# Reading a nanobody interface on malate dehydrogenase, one mutation at a time

The surface to be covered is a patch of β-strands edged by loops. The strands offer valines and aromatic rings along with a histidine and exposed backbone, and the loops add small, polar and charged residues. It belongs to malate dehydrogenase from Dothideomycetes, an enzyme that interconverts malate and oxaloacetate; the sequence here may be only one domain. The binder is a nanobody of 114 residues. Both the structures and the binding outcomes in this handout are computed from models, and nothing has been measured.

Target sequence: MRIAVSGDHPTNKSPTALPSPAPGLALSHVAVGRGTQNYTCDLQNATATPAAIGAVATLFNVTCIAASAPDLLTKLPDIALNLPVPSTDNKANPAYQDMSGHHYFVDTKTPFFNMDTSLHQYGMGAFKKANASDAPSDAPLGQYGAGNGSVAWLKLDAKDSTGQIFQEVYRTNTAGGSPPEACTGMSEAFEVQYSAIYWLFERTA

Starting nanobody, the first template: QVQLVESGGGLVQAEGSLRLSCLVSGDGFSEGPLGWYRQAPGKQREFVARIVGDKYIKYADSVRGRFTISKDNSKKTLYLQMGSLQPEDTAVYYCRLIVDRIYWGQGTQVTVSS

This is the structural model for those sequences.
């Protein structure tokens, strides 16, 4: 699936531009991700920064919004952050009809996108971080205006370029998700609510 | 509602074998990672094995070569075939699924006697 969306290059949305997509790729899917960033702390080292162990998120299709209403698109992460995550237990929820996949980590350092659902087979695969950029200074701090800030914007590259349909994924317009500066007072494991826009690129034929 | 129910635990002699099963009810079986974790008394829960889709399998170093993770999508069941069992493998074994959130089973006890 290829989407010819004007202005679909995400590099102009962060304080430091992320690199452009590699030549020969086209934007094929845009999603809002809503879920948690997950962390661990070594309780014997309370002054250390919490260790990130990955995200768990549900992805909702916003490809048409990205094409026709880009100003609305940029507002969706903050809106989604302040709503409950639609669960697989509540398939009557209208948002579930737009669910386009799931994002999680297959180990503490390997993001994975599964865009195969009961309704479509868009592909799945593992990725690796290629670049990061700080979220804008006005990014939402967390739910209801509280929290420790937004996680970085990312460019991710496919780990198995020949075996995966999606070659590059951008995470942009992040809202929330950052942990406190130190493990002081934290549990061994905890979650921080977040949302973001995900841009999924695949090869042109 | 997603629920995970483990079975197949029990008492086995060292060098023996067991097969654990995890039946997943509800949605999500084919959409997220499925895995096995274990917790010995007084210790932290630790990773044993994970499968994502049908392609991405990983094992903890301590079980590589002895344990095999697999699944049957039609039965919504995850398996752990455990061979060459040692007393150090004694633990409660838990099934885990990640989809919209992290789901855990209630666990099944495996006891390996010398």
């Amino acid at each position: 699936m290829r989407i010819a969306v004007s202005g679909d290059h995400p590099t102009n949305k962060s304080p430091t531009a992320l690199p452009s997509p590699a030549p020969g790729l086209a934007l094929s899917h845009v999603a809002v991700g809503r879920g948690t960033q997950n962390y661990t702390c070594d309780l014997q080292n309370a002054t250390a920064t919490p260790a990130a162990i990955g995200a768990v998120a549900t992805l909702f299709n916003v490809t048409c919004i990205a094409a026709s209403a880009p100003d609305l698109l940029t507002k969706l992460p903050d809106i989604a952050l302040n709503l409950p995550v639609p669960s697989t237990d509540n398939k009557a929820n209208p948002a579930y009809q737009d669910m386009s996949g799931h994002h999680y980590f297959v180990d503490t350092k390997t993001p994975f996108f599964n865009m195969d659902t009961s309704l479509h087979q868009y592909g799945m695969g593992a990725f690796k971080k290629a670049n990061a950029s700080d979220a804008p200074s006005d990014a939402p701090l967390g739910q209801y205006g509280a929290g420790n800030g937004s996680v970085a914007w990312l460019k991710l590259d496919a780990k198995d370029s020949t075996g995966q349909i999606f070659q590059e994924v951008y995470r942009t317009n992040t809202a929330g998700g950052s942990p406190p500066e130190a493990c002081t007072g934290m549990s061994e494991a905890f979650e921080v609510q977040y949302s973001a826009i995900y841009w999924l690129f695949e090869r042109t034929a | 509602q997603v629920q995970l129910v483990e079975s197949g635990g029990g008492l086995v002699q060292a060098e023996g074998s067991l097969r654990l099963s995890c039946l997943v009810s509800g949605d999500g079986f084919s959409e997220g990672p499925l895995g096995w974790y274990r917790q010995a008394p007084g210790k932290q829960r630790e990773f044993v094995a994970r499968i994502v889709g049908d392609k991405y399998i990983k094992y903890a170093d301590s079980v590589r070569g002895r344990f095999t993770i697999s699944k049957d999508n039609s039965k919504k069941t995850l398996y752990l075939q455990m061979g060459s069992l040692q007393p150090e493998d004694t633990a409660v074994y838990y099934c885990r699924l990640i989809v919209d959130r992290i789901y855990w089973g209630q666990g099944t006890q495996v006891t390996v006697s010398s």

Residues are numbered sequentially along each chain as shown, not by an antibody scheme.

In the starting model, CDR1 of the binder places D27 in a salt bridge with target K91, E31 on H102, and P33 against Y104. In CDR2, R50 hydrogen-bonds to the backbone of target V106, while V52 and Y56 rest on F112. In CDR3, I98 sits against V56 and Y104, and V99 against H102. The framework residues Q1 and V2 make backbone hydrogen bonds to D89.

Each variant below changes the current template. Try to guess the outcome before reading the answer.

## G32K

What happens when G32, a CDR1 residue with no side chain, becomes a long, positively charged lysine?

Prediction: the modelled interface deteriorates badly, and the template keeps G32. In the template, G32 lies near target Y104 and N114 with only slight contact. With K32, the model finds no placement of the binder that it trusts, so there are no new contacts to interpret. One plausible inference is that a long, charged side chain is hard to fit where glycine needs almost no room.

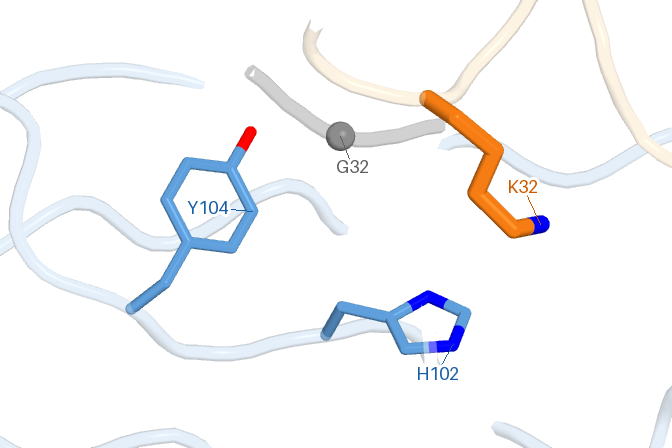
G32K in close-up, with the old side chain in gray, the new one in orange, and target residues H102 and Y104 in blue. In every panel, a dashed line is a polar contact in that particular model; some don't hold up in repeat predictions, and the text doesn't count them.

## D100Y

What if D100, a short acidic residue in CDR3, becomes a tyrosine?

Prediction: the variant is a far better predicted binder, and Y100 enters the template. D100 has only slight contact with target V56, T58, S87 and T88, whereas Y100 lies against P86, S87 and H102. The binder also resettles: R101 now reaches V85 and forms a salt bridge with E191, and I102 meets N38. In exchange, Q1 loses its bond to D89, and E31 loses its contact with H102 and its backbone bond to Y104. A broad aromatic ring probably suits this patch better than a small charged group, though the shift in position may share the credit.

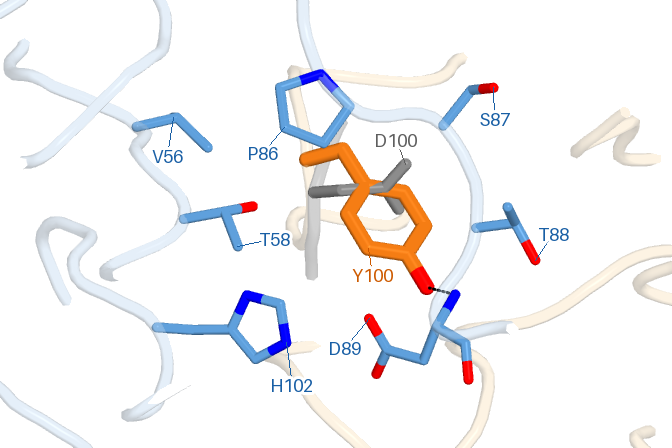
D100Y in close-up, with target residues V56, T58, P86, S87, T88, D89 and H102.

## R101G

R101 is the neighbour of Y100 in CDR3. What does the interface do if its whole side chain is removed?

Prediction: this variant ranks far worse, so R101 stays. The arginine rests on target V85 and pairs with E191; G101 keeps only a faint contact with V56. E31 regains H102 and V52 regains F112, but I102 lets go of N38. The likely reason is the loss of a long, positively charged side chain that was matched to an acidic partner.

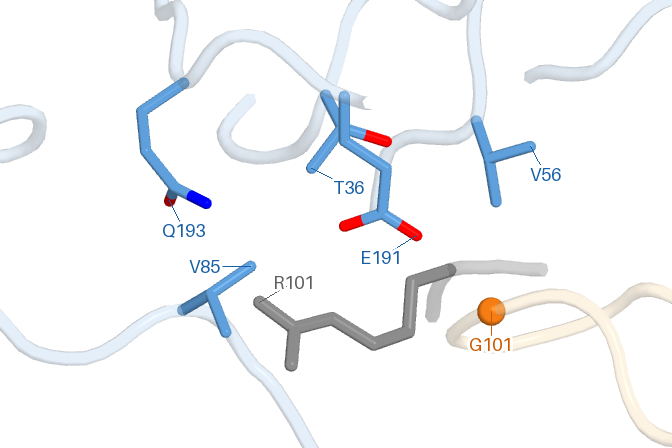
R101G in close-up, with target residues T36, V56, V85, E191 and Q193.

## D27Y

Can D27, near the start of CDR1, be exchanged for a large aromatic residue?

Prediction: the modelled interface deteriorates, and D27 is retained. In the current template D27 touches target T88. Y27 instead lies against H102 and hydrogen-bonds to it, while E31 gains a backbone bond to N114 and V52 gains F112. Those gains come with losses in CDR3: Y100 leaves P86 and S87, and R101 leaves V85. It seems that a second bulky ring near H102 disturbs the one already there.

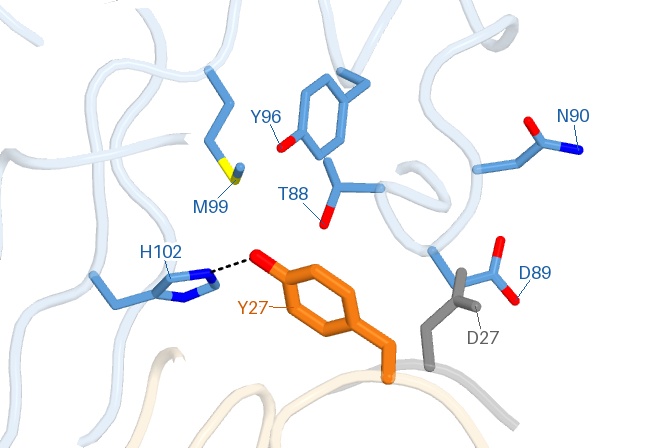
D27Y in close-up, with target residues T88, D89, N90, Y96, M99 and H102.

## D27E

What if the same position keeps its negative charge but gains a little length?

Prediction: the variant is a far poorer predicted binder, and the template is unchanged. On paper the local contacts look richer, since E27 still touches target T88 and adds a salt bridge with K91. The only listed loss is R101's contact with V85. These contacts do not explain so large a drop; they do show that an extra salt bridge need not bring a better prediction.

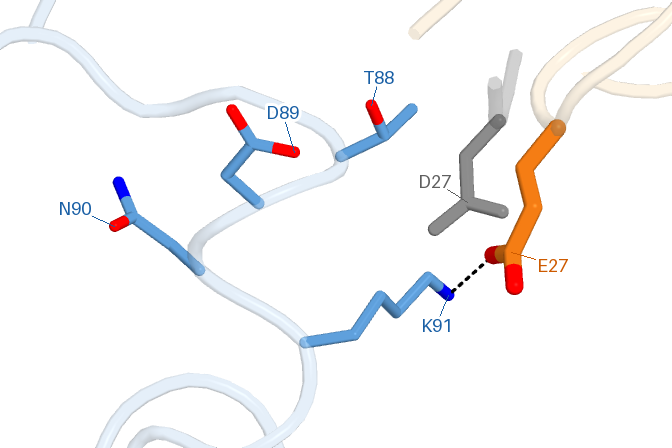
D27E in close-up, with target residues T88, D89, N90 and K91.

## Y100M

Is the aromatic ring at position 100 needed, or will a flexible, nonpolar methionine do?

Prediction: the modelled interface is far worse, and Y100 remains. The tyrosine's contacts with target P86, S87 and H102 fade to slight ones with V56, T58, T88 and H102. The binder shifts too: D27 trades T88 for D89, R101 leaves V85 and I102 leaves N38, although V52 gains F112 and E31 gains a backbone bond to N114. Together with the aspartate this position began with, the result suggests that the aromatic ring itself matters here, and not just nonpolar character.

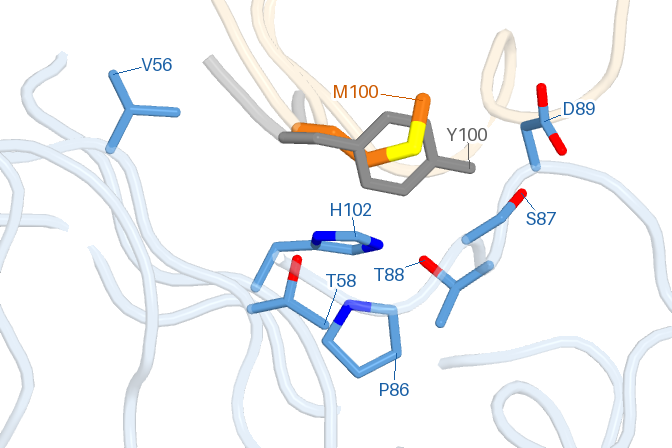
Y100M in close-up, with target residues V56, T58, P86, S87, T88, D89 and H102.

## E31Y

E31 lies in the middle of CDR1. Does a tyrosine serve better there than an acid?

Prediction: it ranks far worse, and E31 is kept. E31 has only light contact with target H102, Y104 and N114 in this template. Y31 looks busier, with hydrogen bonds to the side chain and backbone of T88 and contacts with M99 and H102. Yet the binder moves, and Y100 loses P86, S87 and H102 altogether. The new ring probably competes with Y100 for the same patch.

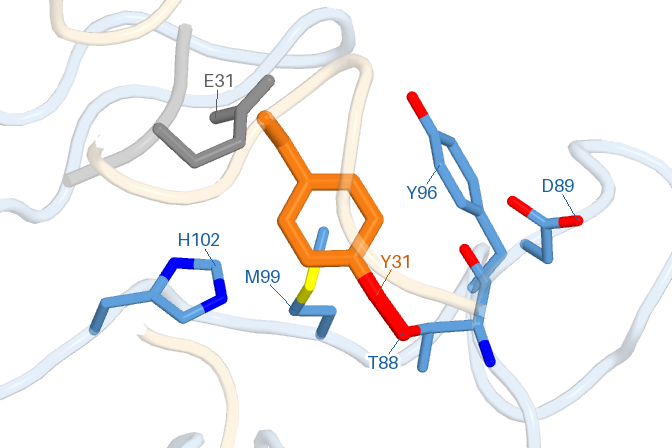
E31Y in close-up, with target residues T88, D89, Y96, M99 and H102.

## V99L

V99 sits just before Y100 in CDR3. What does one extra carbon do?

Prediction: the variant is a poorer predicted binder, so V99 stays. Neither side chain does much directly: V99 grazes target V56, T58 and H102, and L99 grazes V56 and H102. The changes lie elsewhere as the binder shifts. I98 loses both V56 and Y104, and D27 swaps T88 for a hydrogen bond to the backbone of K91. V2 gains contact with D89, and S30 gains a backbone bond to N114. Perhaps the larger leucine crowds the loop and unseats its neighbour I98.

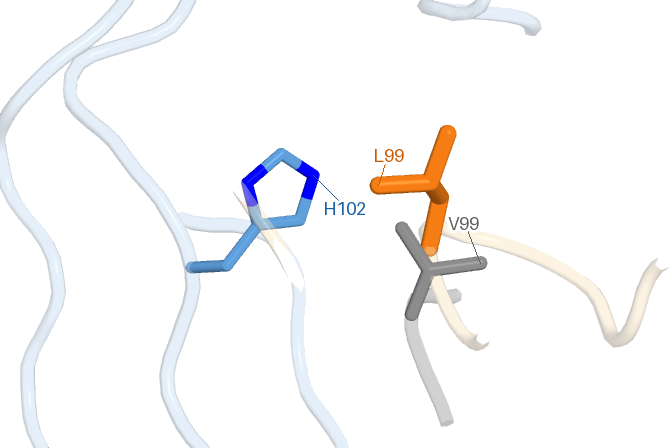
V99L in close-up, with target residue H102.

## P33M

P33, at the end of CDR1, has a compact, rigid ring. What if a longer, flexible side chain replaces it?

Prediction: the modelled interface improves greatly, and M33 joins Y100 in the template. P33 touches only target Y104, while M33 touches both Y104 and V106. Nearby, E31 settles on H102 and makes backbone hydrogen bonds to Y104 and N114; I102 loses N38. The likely benefit is a side chain that reaches past Y104 along the strand, which the proline ring does not.

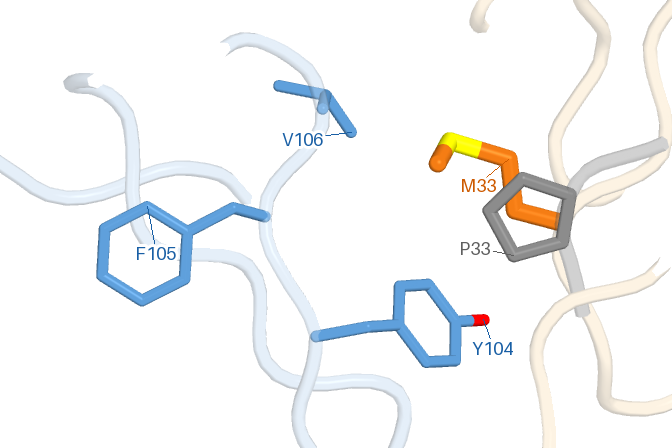
P33M in close-up, with target residues Y104, F105 and V106.

## Y56F

Y56 is in CDR2. How much does its hydroxyl group contribute?

Prediction: the ranking is essentially unchanged, and the template keeps Y56. Both rings rest on target F112 and M124. Only the tyrosine also hydrogen-bonds to the backbone of M124, and losing that bond makes no clear difference. The shared aromatic surface may be what counts.

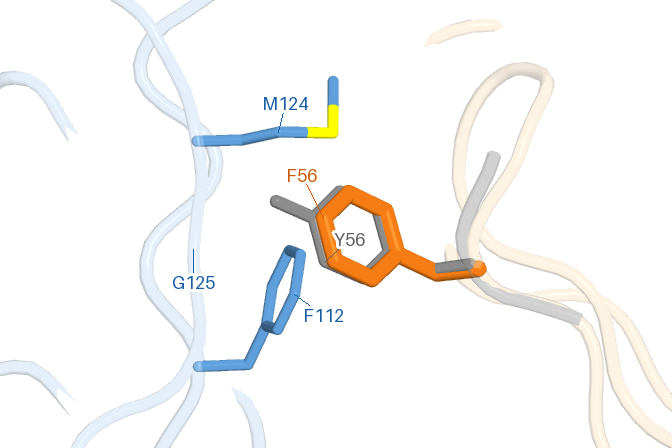
Y56F in close-up, with target residues F112, M124 and G125.

## R101G, with M33 in the template

The same mutation returns on a template that now has M33. Does the arginine still matter as much?

Prediction: this time the modelled interface holds about level, and R101 stays without a clear advantage. The local losses are the same as before: contact with target V85 and the salt bridge with E191 both go, leaving a faint touch on V56. I102 had already lost N38 when M33 arrived, so that loss is not repeated. Perhaps the improved CDR1 contacts make the interface less dependent on this arginine, but the contacts cannot prove it.

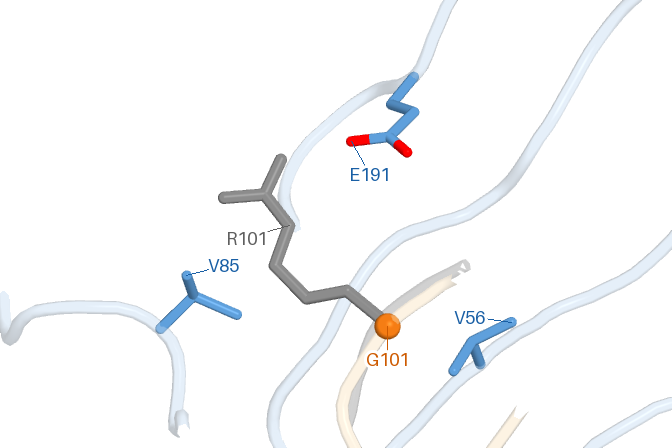
R101G on the M33 template in close-up, with target residues V56, V85 and E191.

## V52I

What does a slightly larger nonpolar side chain do at position 52 in CDR2?

Prediction: no real change in rank, and V52 is retained. Valine and isoleucine both rest on target Y104 and F112, as expected of two similar, branched, nonpolar residues. R50 loses its hydrogen bond to the backbone of V106, with no visible penalty.

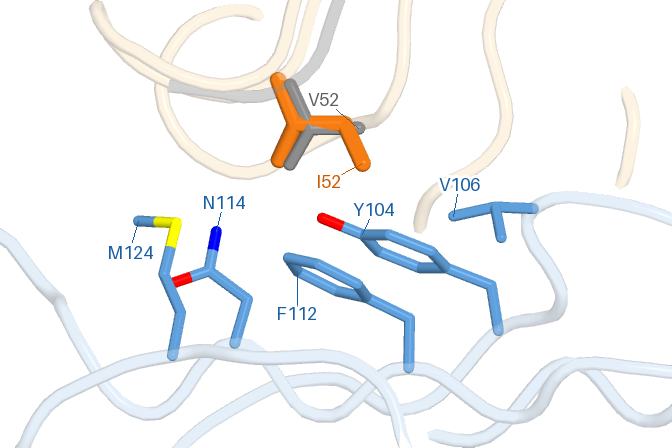
V52I in close-up, with target residues Y104, V106, F112, N114 and M124.

## I102F

Would an aromatic ring help at the end of CDR3, where I102 sits?

Prediction: the variant is neither a better nor a poorer predicted binder, and I102 stays. I102 touches target V56; F102 touches V56 and N38. Meanwhile R101 loses its salt bridge with E191. The larger ring gains some surface, but the gain does not show in the ranking.

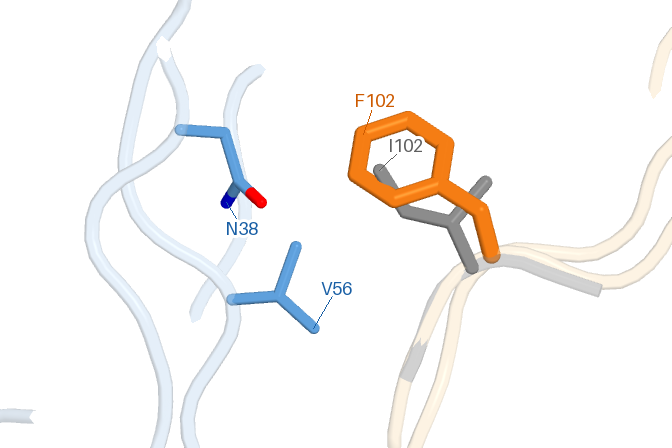
I102F in close-up, with target residues N38 and V56.

## R50L

R50, in CDR2, is charged. Can a nonpolar leucine stand in for it?

Prediction: the modelled interface stays about the same, and R50 remains. Both residues rest on target V106, but only arginine hydrogen-bonds to its backbone. With L50, Y56 loses its contacts with M124, while V52 gains N114 and M124 and K55 gains a salt bridge with D116. These gains and losses may simply offset one another.

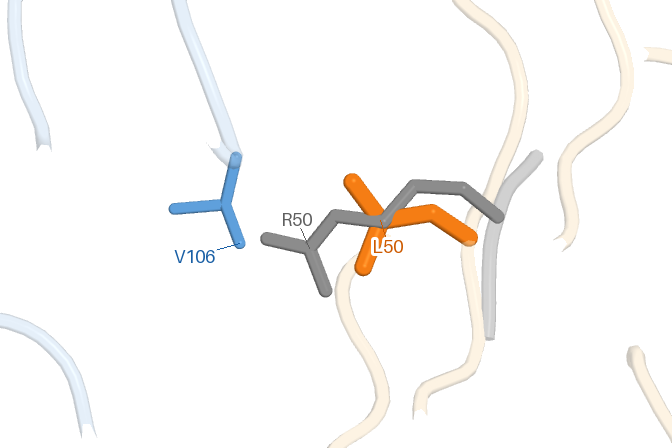
R50L in close-up, with target residue V106.

## R101K

If the positive charge at position 101 is kept on a different side chain, what follows?

Prediction: the rank barely moves, and the template is unchanged. K101 keeps the charge but not the partners: contact with target V85 and the salt bridge with E191 disappear, leaving a slight touch on V56. Elsewhere, K58 of the binder forms a salt bridge with D107. As with G101 on this template, losing the E191 pair carries no clear cost.

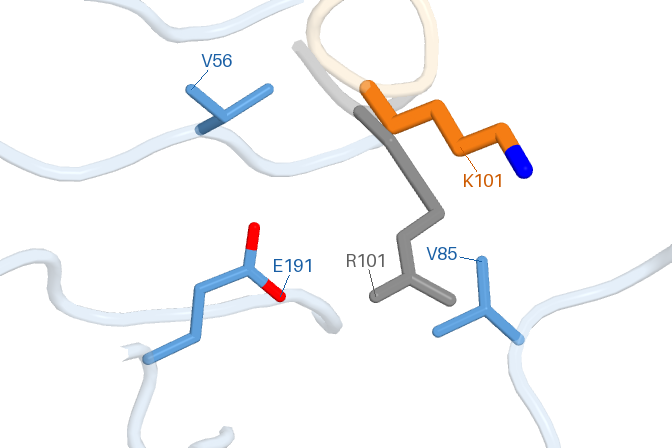
R101K in close-up, with target residues V56, V85 and E191.

## M33N

Does position 33 need a nonpolar side chain, or can a shorter, polar asparagine serve?

Prediction: the two are about equal in rank, and M33 stays. M33 rests on target Y104 and V106. N33 keeps Y104, gives up V106, and hydrogen-bonds to the backbone of F105; Y56 loses its bond to the backbone of M124. A polar link to the strand apparently makes up for the lost nonpolar contact.

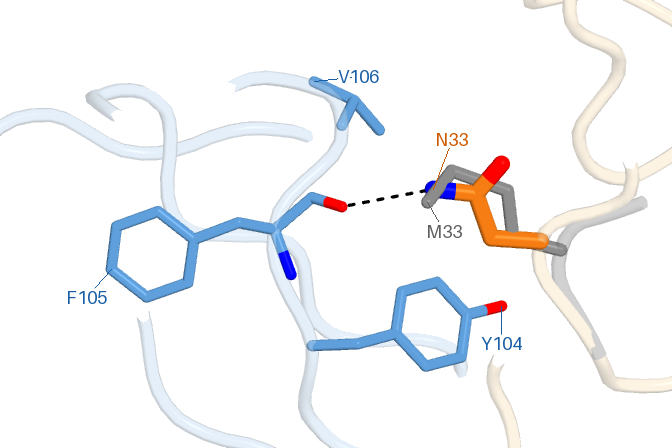
M33N in close-up, with target residues Y104, F105 and V106.

## The best design

The best predicted design carries P33M + D100Y and ranks far better than the starting nanobody.

Final nanobody: QVQLVESGGGLVQAEGSLRLSCLVSGDGFSEGMLGWYRQAPGKQREFVARIVGDKYIKYADSVRGRFTISKDNSKKTLYLQMGSLQPEDTAVYYCRLIVYRIYWGQGTQVTVSS

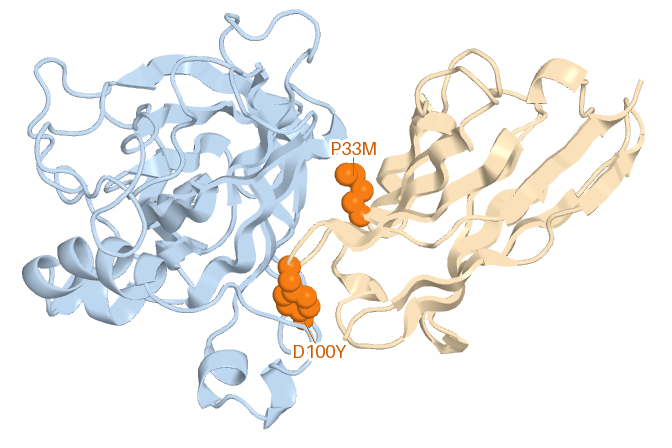
The whole final complex, with the target in pale blue, the binder in pale orange, and the side chains that differ from the start shown as orange spheres.

## What this target wants from a binder

The predictions favor a tyrosine at binder position 100, set against target P86, S87, T88 and H102. Aspartate and methionine both rank far lower there, so an aromatic ring looks valuable, though no other ring was tried. Other bulky rings nearby are a risk: Y27 and Y31 both disturb Y100's contacts.

At position 33, the predictions favor a side chain that reaches beyond Y104, either to V106, as methionine does, or to the backbone of F105, as asparagine does. Proline does neither.

The rest of CDR1 looks less forgiving. Glycine is favored over lysine at 32, aspartate over tyrosine or glutamate at 27, and glutamate over tyrosine at 31. In CDR3, valine is favored over leucine at 99. These four positions were not tested again once M33 was in place, so the preferences may depend on the template.

CDR2 appears tolerant. Position 56 accepts tyrosine or phenylalanine against F112 and M124, position 52 accepts valine or isoleucine against Y104 and F112, and position 50 accepts arginine or leucine against V106. At the end of CDR3, position 102 takes isoleucine or phenylalanine against V56.

Position 101 carries the broadest lesson. Removing its arginine is costly before M33 arrives and nearly neutral afterwards. The value of a contact depends on the rest of the interface, so a mutation is worth testing again when the template changes, and a longer list of contacts should not be taken as a promise of better binding.